Engineer: This site on a Fusobacteriaceae ferrous iron transporter FeoA-like domain-containing protein mixes exposed phenylalanines with acids and amides. How does a nanobody cover the greasy part while satisfying its polar neighbours?

Target: MTPLVFAEQNKEFVIKEIKGRDKDKNRLTEKGFCIGNKICLLRDDQSNYIVKINDTKYVLNFGLANKIIIDNE

Starting nanobody: QWQLVESGGGLVQAGGSLRLSCTASGFTYRIHKAGWYRQTAGNEREWVAFILSNGKTDYADSVKGRFTISRDNAKNTVYLQMNSLKPEDTAVYYCAAKLEGDYYPKHWGQGTPVTVSS

Here is the predicted structure of the unmutated complex.
Amino acid sequence: MTPLVFAEQNKEFVIKEIKGRDKDKNRLTEKGFCIGNKICLLRDDQSNYIVKINDTKYVLNFGLANKIIIDNE
Amino acid sequence: QWQLVESGGGLVQAGGSLRLSCTASGFTYRIHKAGWYRQTAGNEREWVAFILSNGKTDYADSVKGRFTISRDNAKNTVYLQMNSLKPEDTAVYYCAAKLEGDYYPKHWGQGTPVTVSS
Repeated sequence: MTPLVFAEQNKEFVIKEIKGRDKDKNRLTEKGFCIGNKICLLRDDQSNYIVKINDTKYVLNFGLANKIIIDNE
Repeated sequence: QWQLVESGGGLVQAGGSLRLSCTASGFTYRIHKAGWYRQTAGNEREWVAFILSNGKTDYADSVKGRFTISRDNAKNTVYLQMNSLKPEDTAVYYCAAKLEGDYYPKHWGQGTPVTVSS
């Protein structure tokens, strides 16, 4: 498992864990960031993380992006 | 051509310390962001720590408070200071990095073995 913020760009991974407080987990789950869903990191300027889930693009700040743990491969 | 070279592994008694190093060599490109992973026989590699180019760090819960990741940009080197080592920390430790100007591939070292005996 690896943090999304350290993942390769333009590669599809599976979400394995969402870290943090229930409030942060709820914000992510409401947008479709659920364990088992596929996620792709499209851009990473270390402050903003553009990700894709189910053909929808989201912009996450570092704090939210750092709570997403994906498979390593 | 270039490579990531890990060093500093070895045998240490529980409670001891080791400092792992990971140097990007063979090119002038700088390490943009880096991290450490570890792997025990028969298991998947697990993430240990990362350090970003802006200095932000994070750690796996199993090593928080015992391990510290740092970098020396002049030497193009990333370090993992491992304190209060436990037998459970026994693994092959791998450096992973993205280099400046090379945003897509994550590059891996060959690994450095660490054994912590009781």

Analyst: Every structure and binding effect here is computed by a predictive model, not measured. Numbering is sequential along each chain, and residues are the nanobody's unless marked as the target's. Each candidate is compared with the template, the best design so far.

Engineer: Take N54G, K56L and D102N. N54 grazes target Q46, K56 rests on target F62, and D102 has no steady partner.

Analyst: Predicted affinity decreases. L56 still meets target F62, but G54 loses contact and S53 loses its backbone hydrogen bond to target Q46. Glycine may loosen CDR2.

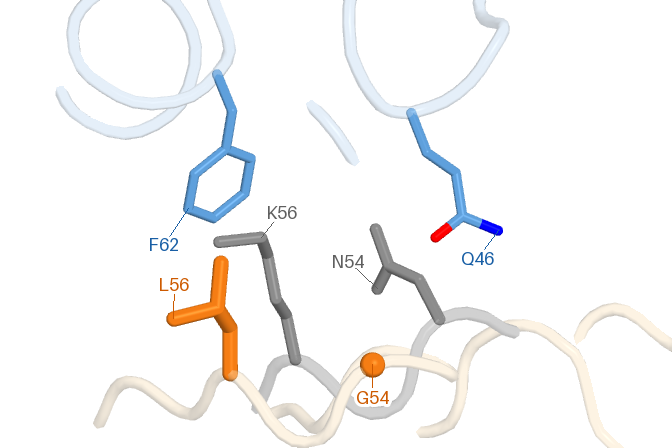
K56L and N54G near target Q46 and F62, with old side chains gray, new ones orange and target residues blue. These views use one predicted model apiece and draw its polar contacts as dashes; the text goes by what most predictions agree on, which may be fewer bonds.

Engineer: What about F50Y, L52D and P105S? F50 covers target P3, V5, F6 and F62, L52 meets target F62, and P105 brushes target E8.

Analyst: Predicted binding is about level, so the template stays. Y50 adds a hydrogen bond to target N66, while D52 trades target F62 for Q46. Gains and losses may cancel.

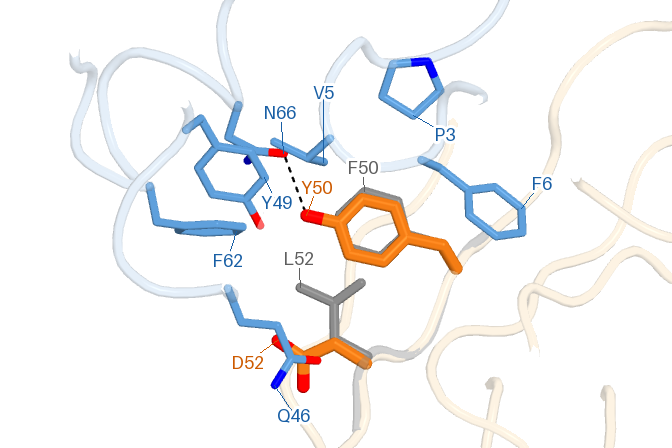
F50Y and L52D beside target Q46, F62 and N66.

Engineer: And S53T, K98G and K106D? S53 hydrogen-bonds to target Q46, and the lysines to the target backbone at A7 and F6, respectively.

Analyst: This candidate is expected to be a far weaker binder. No reliable placement emerges. Removing two positive charges and adding an acid near target E8 may be responsible.

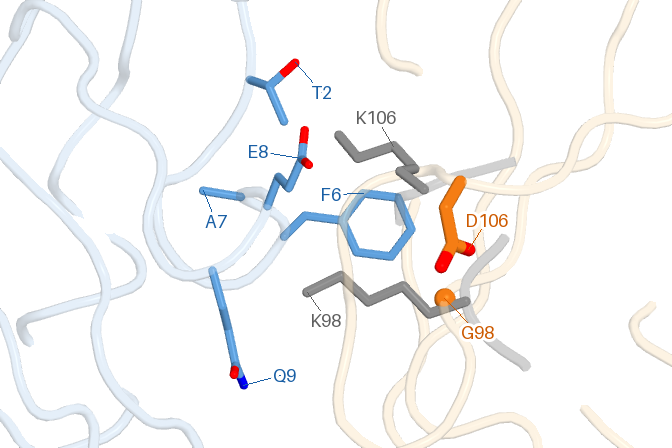
K106D and K98G near target F6, A7 and E8.

Engineer: Consider D58N, A96L and K106R. D58 pairs with target K19 and N66, while A96 and K106 lie against target F6.

Analyst: It underperforms in silico. N58 loses the salt bridge to target K19, and R106 gains one to target E8 but stops leaning on target F6. L96 still touches that ring, possibly crowding it.

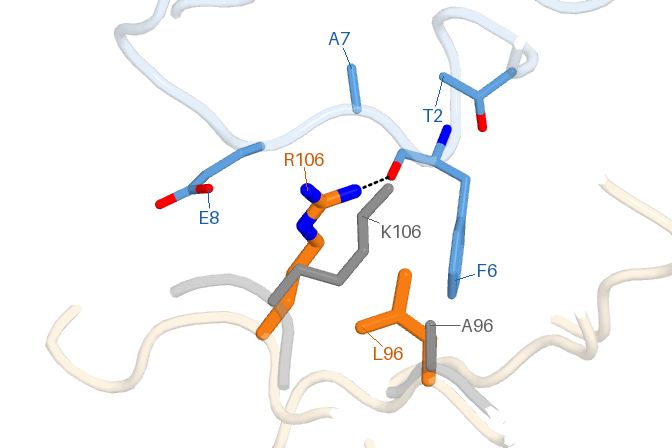
K106R and A96L around target F6 and E8.

Engineer: In CDR3, what of Y103L, Y104T and P105R? Y103 skims target Q9, P105 skims target E8, and Y104 lacks a lasting contact.

Analyst: Together they are predicted to boost binding, and this becomes the template. T104 settles against target Q9 with a backbone-to-backbone hydrogen bond, suggesting a better-seated loop.

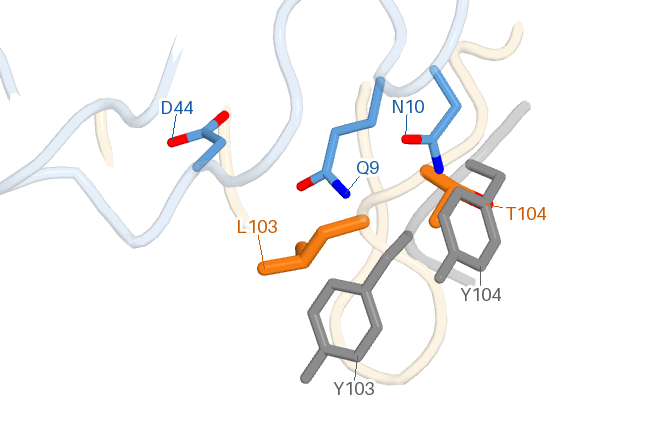
Y104T and Y103L near target Q9, N10 and D44.

Engineer: What does K56N do alone, where lysine contacts target F62?

Analyst: Predicted affinity hardly moves, and K56 stays. N56 makes no stable contact, so that packing seems dispensable.

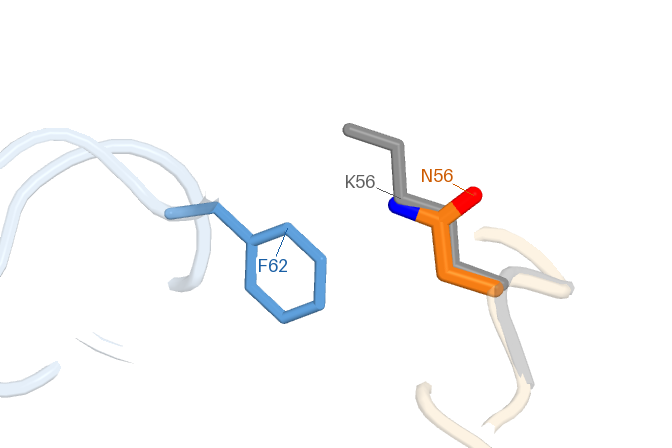
K56N beside target F62.

Engineer: How about A34L, F50R and L103V? A34 grazes target F6, F50 covers target P3, V5, F62 and N66, and L103 brushes target Q9 and D44.

Analyst: Predicted affinity decreases sharply, with no trustworthy arrangement of the complex. Burying arginine's charge in a hydrophobic patch is a plausible cause, though not isolated.

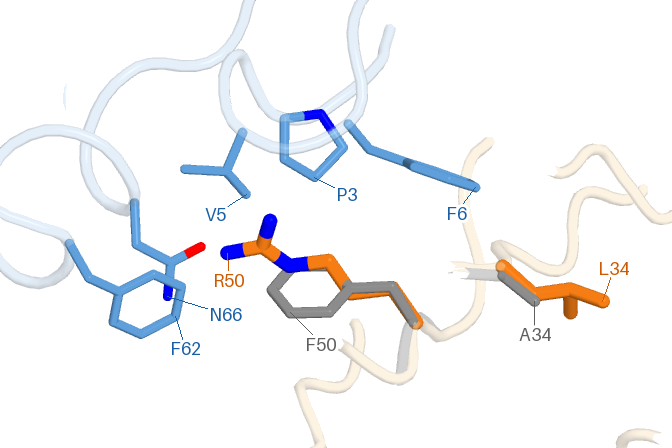
F50R and A34L overlaid on the template's pose, near target P3, V5, F6 and F62.

Engineer: And K98L? That lysine bonds to the backbone of target A7 and forms a salt bridge with target D44.

Analyst: It outperforms in silico and is carried forward. L98 lies against target E8, and L103 takes over from T104 in bonding to the backbone of target Q9. Lysine's bonds may not have repaid the cost of shedding water.

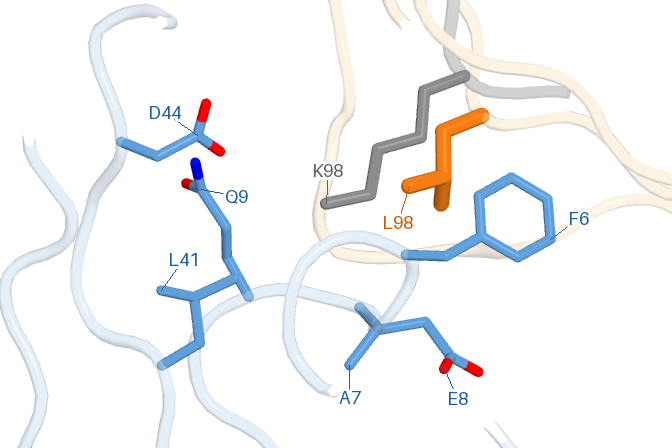
K98L among target A7, E8, Q9 and D44.

Engineer: Take A34S, S53D and T104R. The old residues respectively skim target F6, hydrogen-bond to target Q46 and rest on target Q9.

Analyst: Expected binding is similar, leaving the template unchanged. R104 also reaches target N10, perhaps offsetting the hydrogen bond lost at 53.

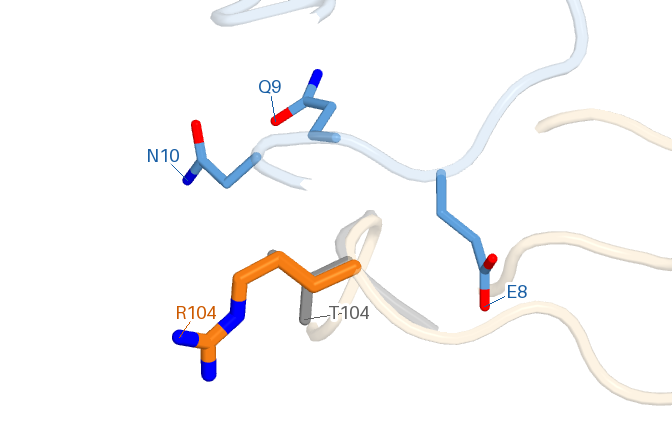
T104R near target E8, Q9 and N10.

Engineer: What about H32D, A34G and K56N? H32 now lacks a steady partner, A34 grazes target F6, and K56 meets target F62.

Analyst: This is expected to be a stronger binder and becomes the template. D32 hydrogen-bonds to target Q46, which L52 now touches too, and N56 retains target F62. K56N alone was neutral earlier, so the CDR1 substitutions may matter more.

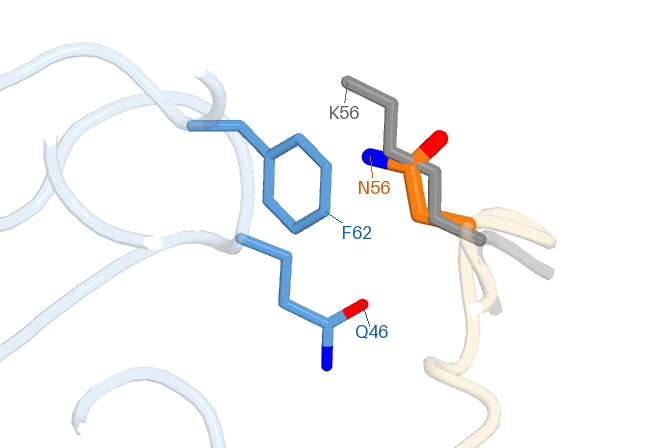
K56N with target Q46 and F62.

Engineer: And L98R, replacing the leucine against target E8?

Analyst: It is predicted to diminish binding. R98 recovers lysine's bonds to target A7 and D44, but D32 loses target Q46 and sits near the like-charged target D44. Again, a cation here seems to cost more than it returns.

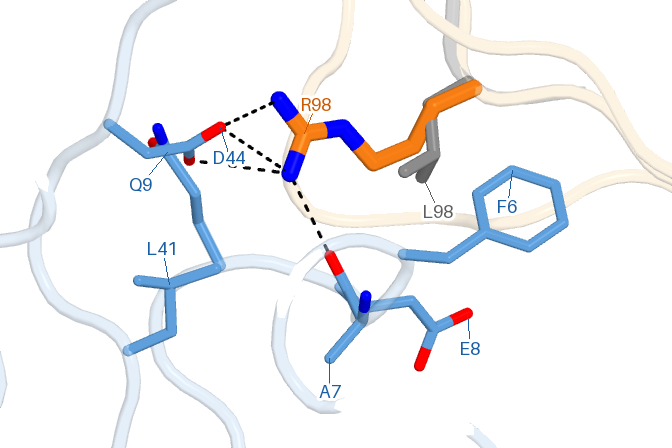
L98R among target A7, E8 and D44.

Engineer: How does F50Y fare alone? F50 spans target P3, V5, F6, F62 and N66.

Analyst: It performs comparably in silico, so F50 stays. Tyrosine keeps the hydrophobic contacts and hydrogen-bonds to target N66, while L52 loses target F62. The ring is probably what counts.

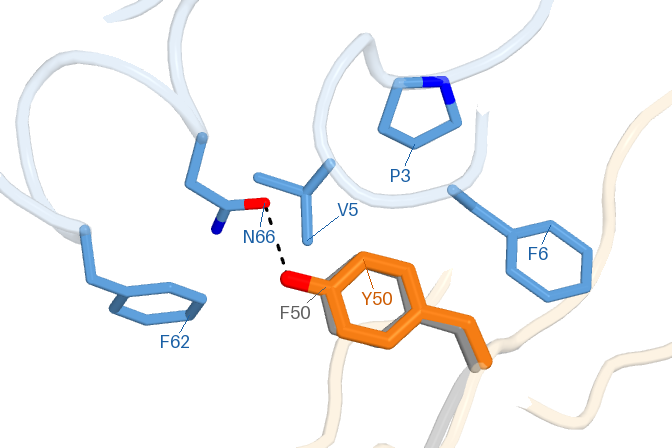
F50Y against target P3, V5, F6, F62 and N66.

Engineer: Consider N56I, G101R and L103T. N56 touches target F62, G101 has no regular partner, and L103 pairs backbones with target Q9.

Analyst: Predicted affinity holds steady, as does the template. I56 keeps its contact, R101 finds none, and T103 adds a hydrogen bond to target Q9, which may merely replace one with water.

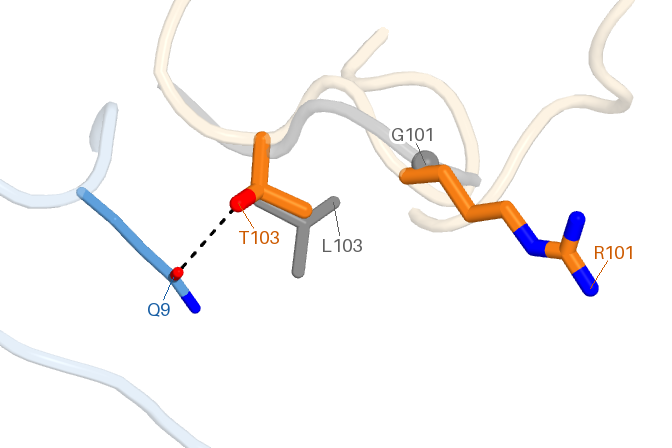
L103T and G101R with target Q9.

Engineer: And S53Q? Serine bonds to target Q46 through both backbone and side chain.

Analyst: Little change in binding is predicted, and S53 remains. Q53 keeps only the backbone bond, suggesting the hydroxyl is optional.

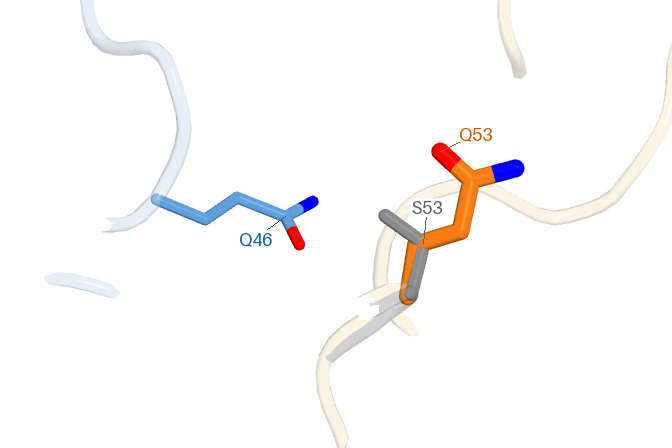
S53Q beside target Q46.

Engineer: What of L98K, E100A and L103Y? The leucines contact target E8 and Q9, while E100 touches nothing consistently.

Analyst: The candidate underperforms badly in silico. K98 bonds to the backbone of target A7, but Y103 only grazes target Q9, and D32 and K33 lose hydrogen bonds. Restoring lysine probably contributes, given the earlier single substitution.

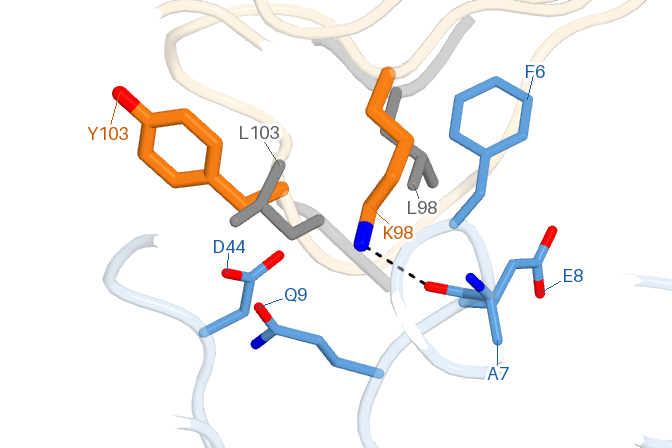
L98K and L103Y near target A7, E8 and Q9.

Engineer: Take D32T, G34V and N54K. D32 and N54 hydrogen-bond to target Q46, and G34 skims target F6.

Analyst: Predicted affinity is essentially unchanged, so the template stands. T32 and K54 bond to target Q46 through their backbones, and K54 adds bonds to target D45 and S47. The contacts don't explain why no gain follows.

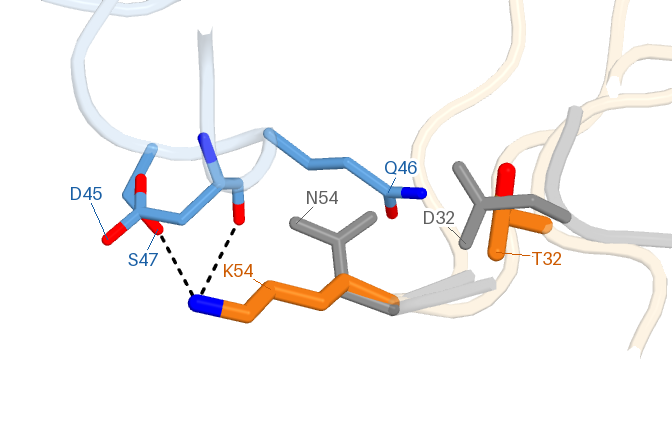
N54K and D32T near target D45, Q46 and S47.

Engineer: How about L52I, L103Y and K106N? L52 touches target Q46 and F62, L103 pairs with target Q9, and K106 contacts target F6 and E8.

Analyst: They are predicted to diminish binding greatly. I52 and Y103 preserve their contacts, but N106 loses both packing and hydrogen bonding to target F6. Its shorter reach may be responsible, though D32 and S53 also lose bonds to target Q46.

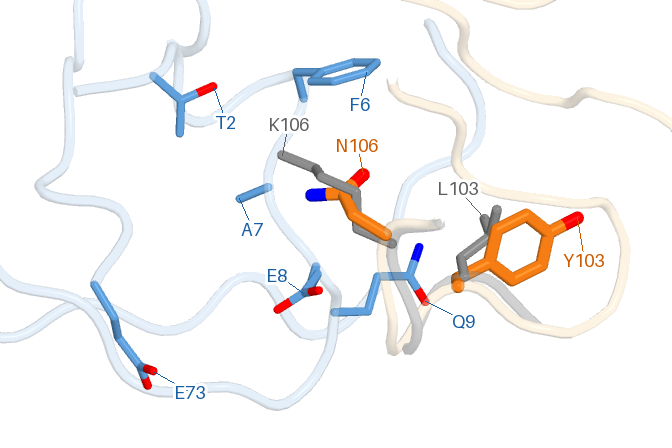
K106N and L103Y near target F6, E8 and Q9.

Engineer: Which design comes out best overall?

Analyst: The one carrying H32D, A34G, K56N, K98L, Y103L, Y104T and P105R. It is expected to be a much stronger binder than the start, with a confidently modelled interface.

Its sequence: QWQLVESGGGLVQAGGSLRLSCTASGFTYRIDKGGWYRQTAGNEREWVAFILSNGNTDYADSVKGRFTISRDNAKNTVYLQMNSLKPEDTAVYYCAALLEGDLTRKHWGQGTPVTVSS

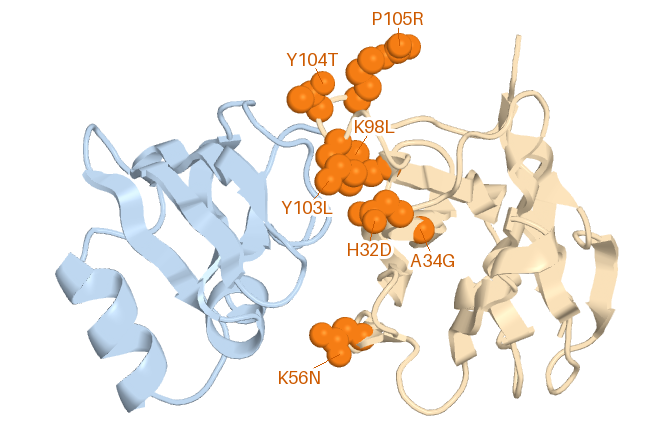
The final complex, with target pale blue, nanobody pale orange and substituted side chains as orange spheres.

Engineer: So what does this target want from a binder?

Analyst: The predictions favor an aromatic residue at 50 over target P3, V5, F6 and F62, leucine rather than a cation at 98, and a CDR3 backbone paired with target Q9. They also appear to favor lysine at 106 against target F6, although it only changes alongside other residues. D32 and the CDR2 backbone hold target Q46, while K33, Y37 and W47 supply contacts whose importance is untested. Positions 53 and 56 tolerate several side chains, and extra hydrogen bonds at the rim bring little predicted benefit. Avoid lysine or arginine at 98 and, more tentatively, charge at 50 or a short side chain at 106.